# Design review: an antibody Fv against a flagellar FlbD family protein

The target was a flagellar FlbD family protein from Enterobacteriaceae.

Target sequence: MKAIIKLSKRATIEKQGKYGWESESIYEPIFINVDRIETFYFAGLTLIKLASGDRVEVRETPEEIIALLEGEVAA

Starting Fv, numbered sequentially along each chain: VH: QVQLQESGPGLVAPSQSLSITCTVSGFSITRKLFNWVRQPPGKGLEWLGMIWLRGAVDYNSALKSRLSISKDNSKSQVFLKMNSLHTDDTARYYCARIKGLILAYWGQGTTLTVSS VL: DIVLTQSPASLSASVGETVTITCRASGNIGNYLAWYQQKQGKSPQLLVYYANNLADGVPSRFSGSGSGTQYSLKINSLQPDDFGSYYCQHSYNQPWTFGGGTKLEIK

Here is the predicted structure of the unmutated complex.
């Protein structure tokens, strides 16, 4: 059975502020097939390396992601 | 009950290679992360490395040139290999499965003695 | 690599006493610190995770604290079953490393 997990991917939007354009972080849903995850680690956010070589920044911590993986394969 | 069981050669001569197998029962290892840890007699714990779901490995920096960690999902086995053994490699070798970012489940370990 | 320095390396204390073991990291580890207990001849067992969370089944007389580079394990009201070795371990980044250990002897 394939397992798809939902994570909160960081995205940056730009808004016009008082002193010009300002950046703001927002979090959008991303659905990831767990079988395509190579590695991940914490560095401010969790950086996930995918099998494609792409990297995704997510708000979920490494321990939360591991718990999601374990929930899919619970005994 | 989930179990981790290490097995290895017990006694090996210097300059030879080590091969230890961690056999897992009670669940599929496909989506689990596993670690190897060793403990020399009377000394502390030393982390050796971690294998990820797809087989990528992070190694102990000092031992990386001599270590190889792999797994076989179909056999429910995780492997540790170490080349160019020294007497200093004498230790009890554990496999451990993480839960979260912690070493929550440990095998009983298997002792390796490196001696001529 | 992040080095964890535990102190003391060994200590003796009486049943009923309170002891504190410290773990200092060579860099900030963001509370990704665990404490393990290892009794003679046994595998290590988790006591505390993420600096201050007690693992299931661990008596409440154990507690973890700290942040950044300074962490502590406190054991209140020592019991005979508490003797053994204690290790801190970080999982902030690779490689993971253990502290040198603290041997606790009950007198």
């Amino acid at each position: 059975m394939k397992a798809i997990i939902k994570l909160s991917k960081r995205a940056t939007i730009e808004k016009q502020g008082k002193y010009g354009w300002e950046s703001e972080s927002i979090y959008e849903p991303i659905f990831i097939n767990v079988d395509r995850i190579e590695t991940f680690y914490f560095a401010g956010l969790t950086l996930i390396k995918l099998a494609s070589g792409d990297r995704v920044e997510v708000r979920e911590t490494p321990e939360e992601i591991i718990a999601l993986l374990e929930g899919e394969v619970a005994a | 009950q989930v179990q981790l069981q290490e097995s290895g050669p017990g006694l090996v001569a210097p300059s030879q290679s080590l091969s230890i197998t961690c056999t897992v029962s009670g669940f599929s290892i496909t989506r689990k992360l596993f670690n190897w840890v060793r403990q020399p007699p009377g000394k502390g714990l030393e982390w050796l490395g971690m294998i990820w779901l797809r087989g990528a490995v992070d190694y102990n920096s000092a031992l990386k040139s001599r270590l190889s960690i792999s797994k076989d999902n179909s056999k429910s086995q995780v492997f540790l290999k170490m080349n160019s053994l020294h007497t200093d490699d004498t230790a009890r070798y554990y496999c451990a499965r993480i839960k979260g970012l912690i070493l929550a489940y440990w095998g009983q370990g298997t002792t390796l003695t490196v001696s001529s | 690599d992040i080095v964890l320095t535990q102190s003391p390396a060994s200590l003796s204390a009486s049943v009923g006493e309170t002891v504190t073991i410290t773990c200092r990291a060579s860099g900030n580890i963001g509370n990704y610190l665990a404490w393990y207990q290892q009794k003679q001849g046994k595998s290590p067992q988790l006591l505390v995770y993420y600096a201050n969370n007690l693992a299931d089944g661990v008596p409440s007389r154990f507690s973890g604290s700290g942040s950044g580079t300074q962490y502590s394990l406190k054991i209140n009201s020592l019991q005979p079953d508490d003797f053994g070795s204690y290790y801190c371990q970080h999982s902030y980044n690779q490689p993971w490393t253990f502290g040198g250990g603290t041997k606790l002897e009950i007198k």

Each mutation's effect was inferred from how a prediction model rated the interface, so structures and outcomes alike were computed, not measured.

## The VH loops and neighbouring VL tyrosines

Round 1, VH Leu53Phe + VH Lys99Ser + VL Tyr50Phe, was predicted to be severely damaging. In the starting design, VH Leu53 rested against target Leu69, VH Lys99 grazed target Glu70, and VL Tyr50 lay against target Glu63, all helical residues. The variant could not be placed reliably, and the effects of added bulk, lost charge and a missing hydroxyl could not be separated.

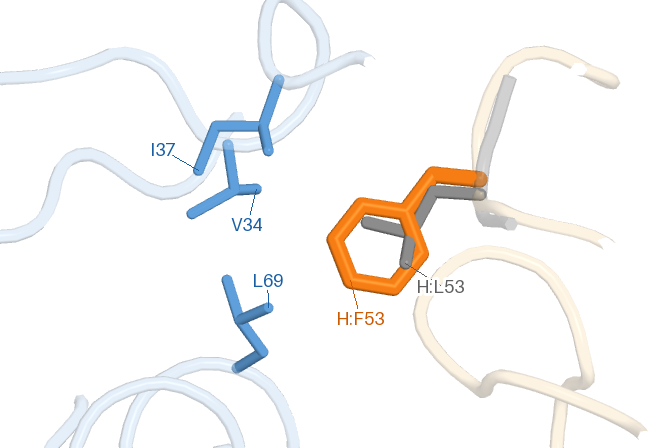
VH Leu53Phe is shown near target Val34, Ile37 and Leu69, with the old side chain gray, the new one orange and target residues blue. Here and below, any dashes link polar atoms that lie close in one sampled model; a bond that most other predictions lack is treated as absent in the text.

In round 2, VH Arg31Glu sent computed binding sharply down. This CDR-H1 arginine had formed a salt bridge with target Asp35, hydrogen-bonded to the backbone of target Met1 and leaned on target Val34. Reversing the charge probably turned attraction to the aspartate into repulsion.

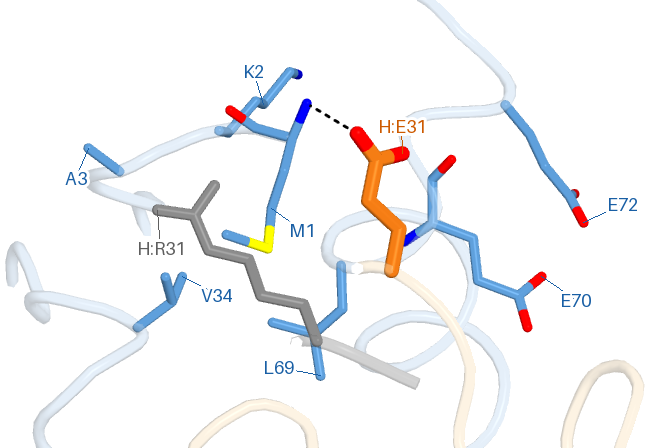
VH Arg31Glu is shown with target Met1, Val34, Leu69 and Glu70.

VH Trp52Tyr, in round 3, was predicted to be strongly damaging. The CDR-H2 tryptophan had covered target Glu38, Thr39 and Phe40 along a strand. No dependable complex emerged, perhaps because the smaller ring buried too little surface to anchor this version of the Fv.

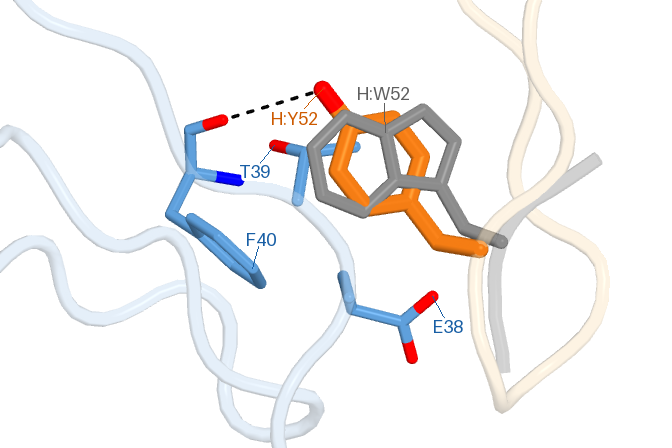
VH Trp52Tyr appears beside target Glu38, Thr39 and Phe40.

Round 4 combined VH Ser28Glu + VH Arg54Lys + VL Tyr50Phe, and computed binding fell steeply, leaving the starting design as the incumbent. VH Arg54 had touched target Asp35 through Glu38 and Ala51, with a hydrogen bond to the Asp35 backbone and a salt bridge to Glu38. VH Ser28 had only brushed target Val73. VL Tyr50Phe, beside target Glu63, was shared with round 1, which made it a suspect without isolating it.

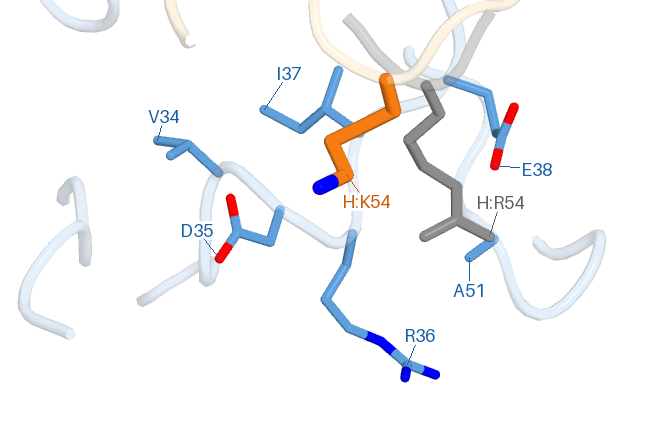
VH Arg54Lys is drawn with target Val34 through Glu38 and Ala51.

Round 5 combined VH Trp52Tyr + VH Leu53His + VL Tyr32Arg, which was predicted to be advantageous and became the incumbent. VH Tyr52 kept the tryptophan's strand contacts and added a hydrogen bond to the backbone of target Phe40. VH His53 still met target Leu69, now also touched target Ile37, and hydrogen-bonded to the backbone of target Val34 and Ile37, which a leucine side chain cannot do.

In CDR-L1, VL Arg32 traded the tyrosine's contact with target Phe42 for a salt bridge to target Glu63. Meanwhile, VH Arg54 stopped packing against target Asp35 and Arg36. Since VH Trp52Tyr had fared badly alone, it apparently needed at least one of its companions.

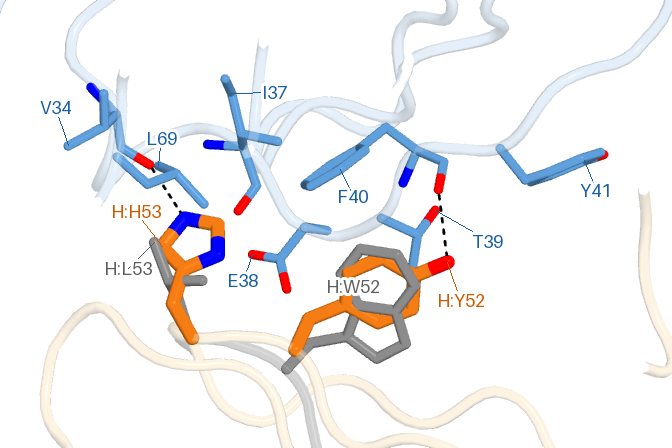
VH Trp52Tyr + VH Leu53His is shown with target Val34, Ile37 through Tyr41, and Leu69.

## VH residues facing the helix

In round 6, VH Leu33Pro was predicted to be highly damaging. The CDR-H1 leucine had made a hydrophobic contact with target Ile66. Proline has less reach and restricts the backbone, so it may have both removed that contact and distorted the loop.

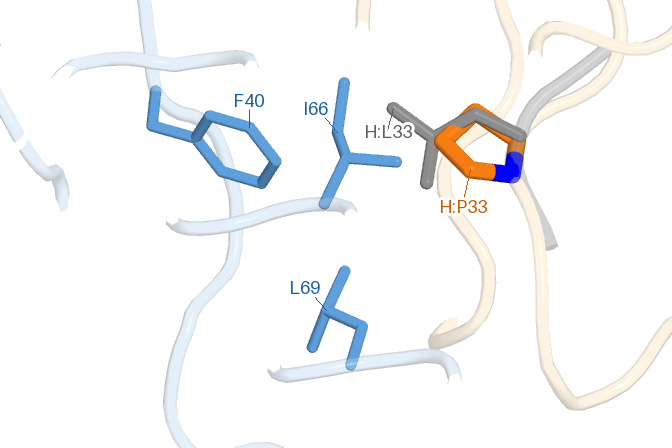
VH Leu33Pro appears with target Phe40, Ile66 and Leu69.

With VH Ile98Thr in round 7, computed binding dropped far below the incumbent's. This CDR-H3 isoleucine had only skimmed target Ile66 and Glu70, too lightly to explain the loss. Its hydrophobic bulk may instead have supported the loop's shape.

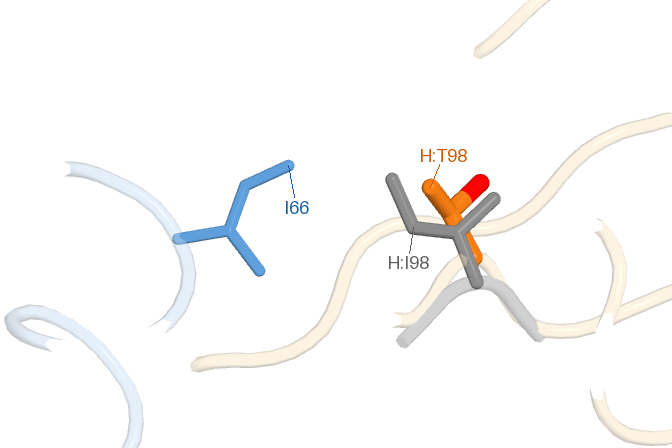
VH Ile98Thr is drawn beside target Ile66.

## CDR-H2 and the strand

Round 8, the reversion VH His53Leu, was predicted to be tolerated, with about the same result as the incumbent, which kept its histidine. Leucine retained contact with target Ile37 but lost the backbone hydrogen bonds and target Leu69. VH Arg54 gained packing against target Asp35, Arg36 and Ile37, possibly compensating, while VL Tyr50 lost its packing against target Glu63.

This variant differed from that of round 3 only by VL Tyr32Arg. The arginine therefore accounted for the predicted rescue of VH Tyr52, plausibly through its salt bridge.

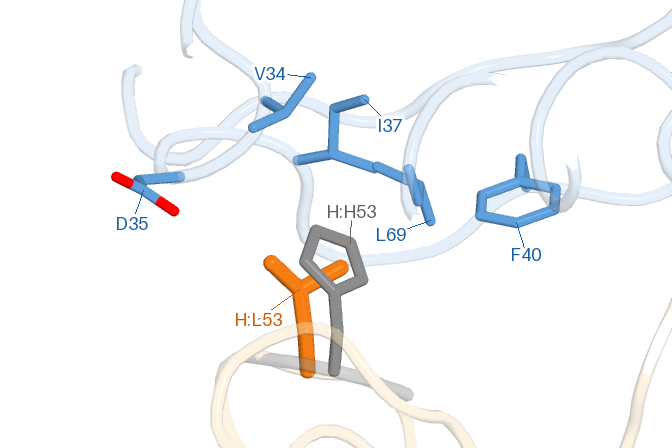
VH His53Leu is shown among target Val34, Asp35, Ile37, Phe40 and Leu69.

In round 9, VH Arg54Lys sent computed binding up and was carried forward. The arginine had held a salt bridge to target Glu38 and a hydrogen bond to the backbone of target Asp35, whereas lysine simply lay against that aspartate. These contacts did not explain the gain, though lysine preserved a positive charge near both acids. The loss in round 4 thus seemed to reflect the accompanying mutations or the earlier background.

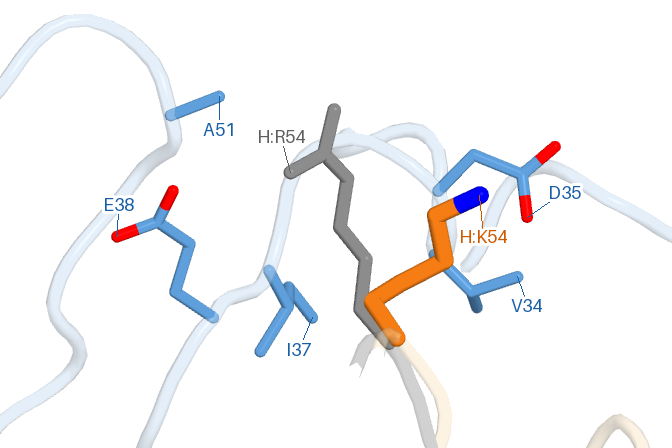
VH Arg54Lys appears with target Asp35, Ile37, Glu38 and Ala51.

VH Tyr52Ile, in round 10, was predicted to be severely damaging. Isoleucine offered neither a flat ring to lay across target Glu38, Thr39 and Phe40 nor a hydroxyl for the strand's backbone. Hydrophobicity alone appeared insufficient here.

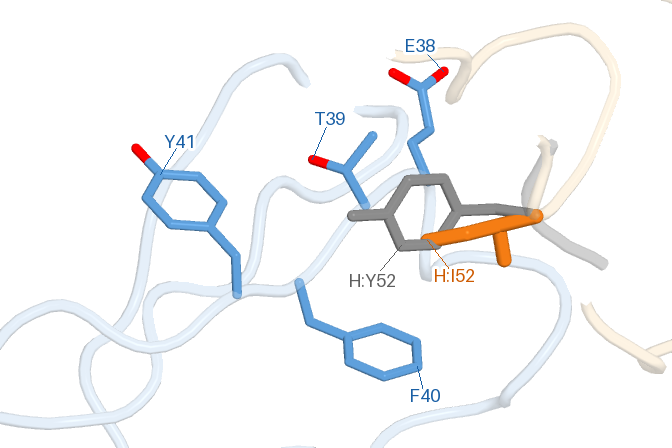
VH Tyr52Ile is drawn alongside target Glu38 through Tyr41.

Round 11 tried VH Tyr52Glu, and computed binding went down sharply. The mutation removed the same ring and would have brought a negative charge near target Glu38. Either change could explain why the model found no convincing placement.

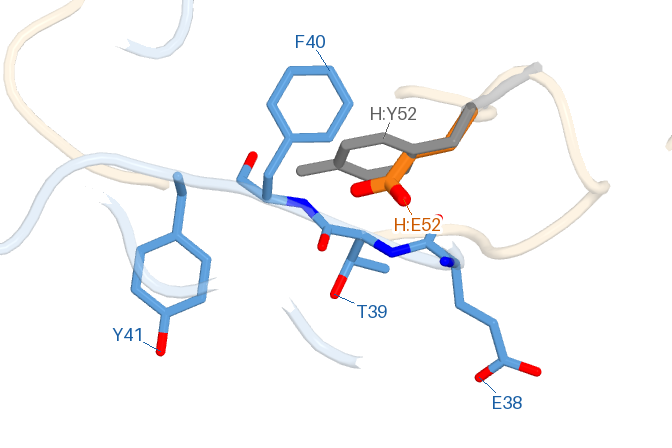
VH Tyr52Glu is shown with target Glu38, Thr39, Phe40 and Tyr41.

## CDR-L3 at target Phe42

Round 12 tried VL Tyr92Asn, which was predicted to be advantageous and joined the incumbent. Both side chains sat against target Phe42, so the contacts gave no clear reason. The smaller, polar asparagine may have fitted more easily beside the target's ring.

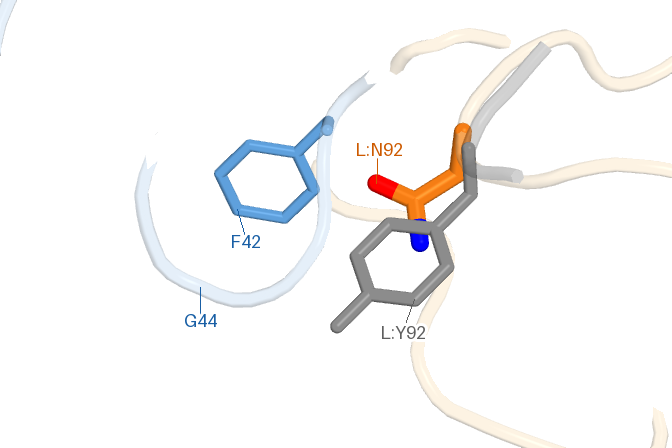
VL Tyr92Asn appears next to target Phe42 and Gly44.

## CDR-H1 and its neighbours

In round 13, VH Arg31Tyr + VH Leu33Tyr + VH Lys54Tyr drove computed binding far down. In the incumbent, VH Arg31 lay against target Met1, Val34 and Leu69 and hydrogen-bonded to that leucine's backbone. VH Leu33 lightly touched target Phe40 and Leu69, and VH Lys54 met target Asp35. The tyrosines may have crowded the site or removed useful positive charge, but there was no reliable structure to decide.

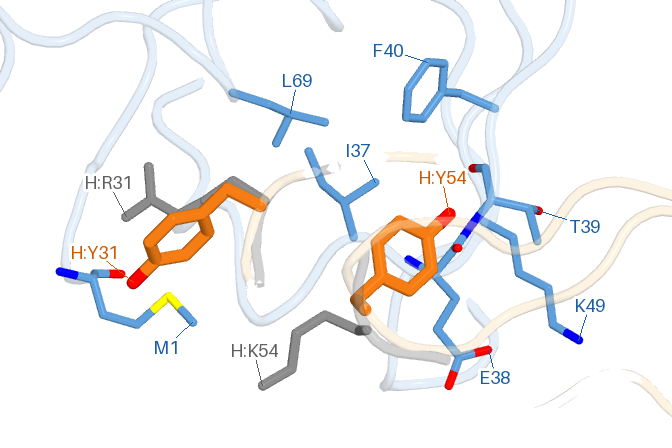
VH Arg31Tyr + VH Lys54Tyr is shown with target Met1, Ile37 through Phe40, and Leu69.

VH Thr30Ile left computed binding essentially unchanged in round 14 and was not kept. Neither side chain made a persistent target contact, which probably explained the indifference.

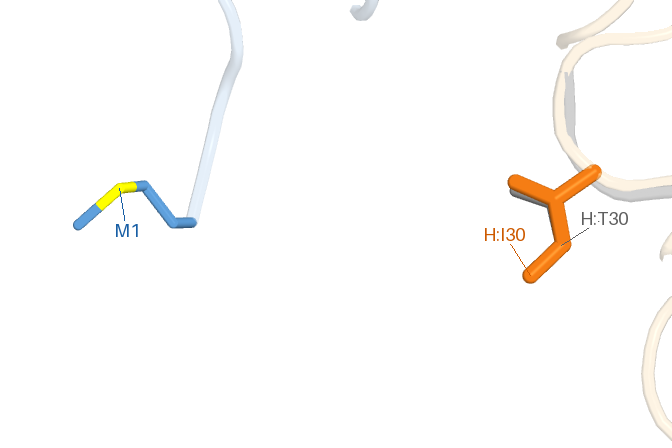
VH Thr30Ile is drawn with target Met1.

## The VL side of the interface

Round 15, VL Tyr50Gln + VL Asn92Tyr + VL Gln94Glu, was predicted to be heavily damaging. In CDR-L2, VL Tyr50 had by then added a hydrogen bond to its packing against target Glu63. VL Asn92 had rested on target Phe42, and VL Gln94 had just reached target Tyr41. The variant reversed round 12, removed a hydrogen-bonding ring and added negative charge against a largely acidic site. Any of these could have contributed.

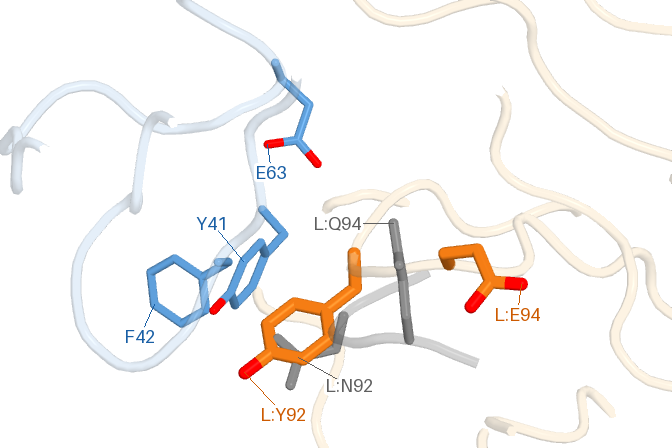
VL Asn92Tyr + VL Gln94Glu appears with target Tyr41, Phe42 and Glu63.

## VH contacts at the target's N-terminus and helix

In round 16, VH Arg31Tyr was predicted to be tolerated, with no real gain, and the incumbent kept arginine. Tyrosine stayed against target Val34 and Leu69 but lost the bond to the leucine's backbone. New hydrogen bonds to target Asp35 and the backbone of target Met1 apparently made up for it. This pointed to VH Leu33Tyr, VH Lys54Tyr or the combination as the problem in round 13.

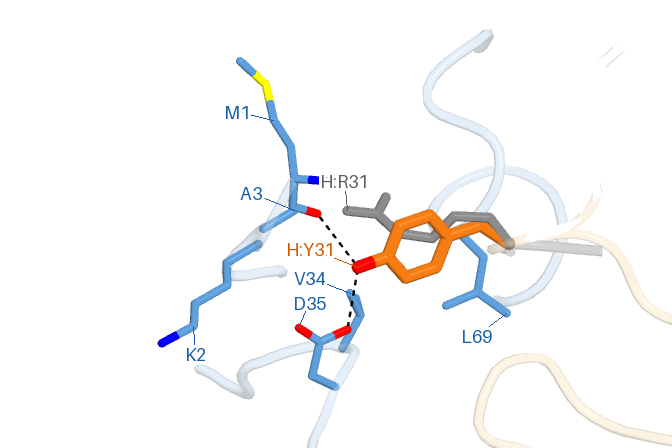
VH Arg31Tyr is shown among target Met1, Val34, Asp35 and Leu69.

With VH Leu101Lys in round 17, computed binding went steeply down. The CDR-H3 leucine had nestled against target Pro62 and Glu63. Although lysine might have paired with the glutamate, no trustworthy complex formed in the model, suggesting that this spot needed nonpolar packing more than another charge.

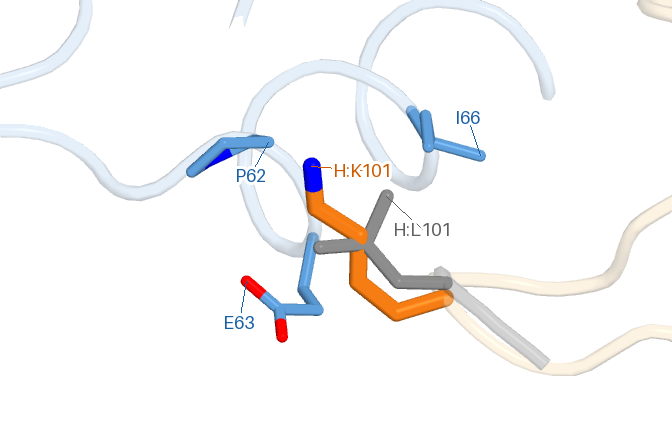
VH Leu101Lys is drawn beside target Pro62, Glu63 and Ile66.

## The whole interface

The best design was the incumbent from round 12, carrying VH Trp52Tyr + VH Leu53His + VH Arg54Lys + VL Tyr32Arg + VL Tyr92Asn. Its computed binding was far above the starting design's, and its interface was predicted with confidence.

Final Fv: VH: QVQLQESGPGLVAPSQSLSITCTVSGFSITRKLFNWVRQPPGKGLEWLGMIYHKGAVDYNSALKSRLSISKDNSKSQVFLKMNSLHTDDTARYYCARIKGLILAYWGQGTTLTVSS VL: DIVLTQSPASLSASVGETVTITCRASGNIGNRLAWYQQKQGKSPQLLVYYANNLADGVPSRFSGSGSGTQYSLKINSLQPDDFGSYYCQHSNNQPWTFGGGTKLEIK

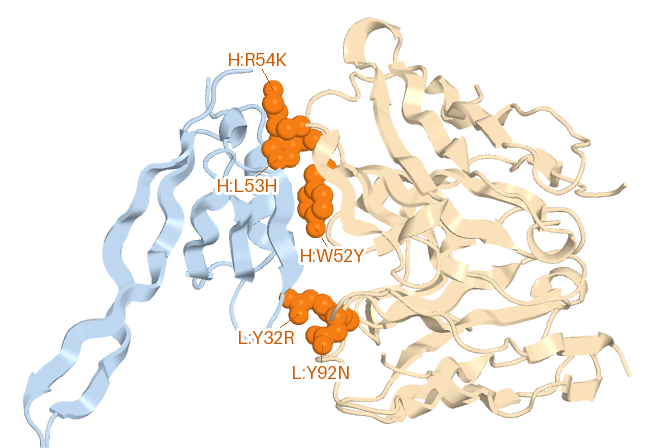
The final complex is shown with the target pale blue, the binder pale orange and side chains that differ from the start as orange spheres.

The predictions favored a binder that held both the target's Glu38–Phe42 strand and its helix around Glu63. On the strand side, they favored an aromatic residue at VH 52, lysine over arginine at VH 54, and asparagine over tyrosine at VL 92. Tyrosine at VH 52 did well only alongside VL Arg32, which paired with target Glu63. Along the helix, they favored keeping aliphatic side chains at VH 33, 98 and 101, and probably VL Tyr50, although it was never mutated alone.

There was latitude for histidine or leucine at VH 53, arginine or tyrosine at VH 31, and threonine or isoleucine at VH 30. The predictions argued against acidic residues at VH 31 or 52, losing the ring at VH 52, proline at VH 33, and polar or charged replacements for the hydrophobic CDR-H3 residues at VH 98 and 101.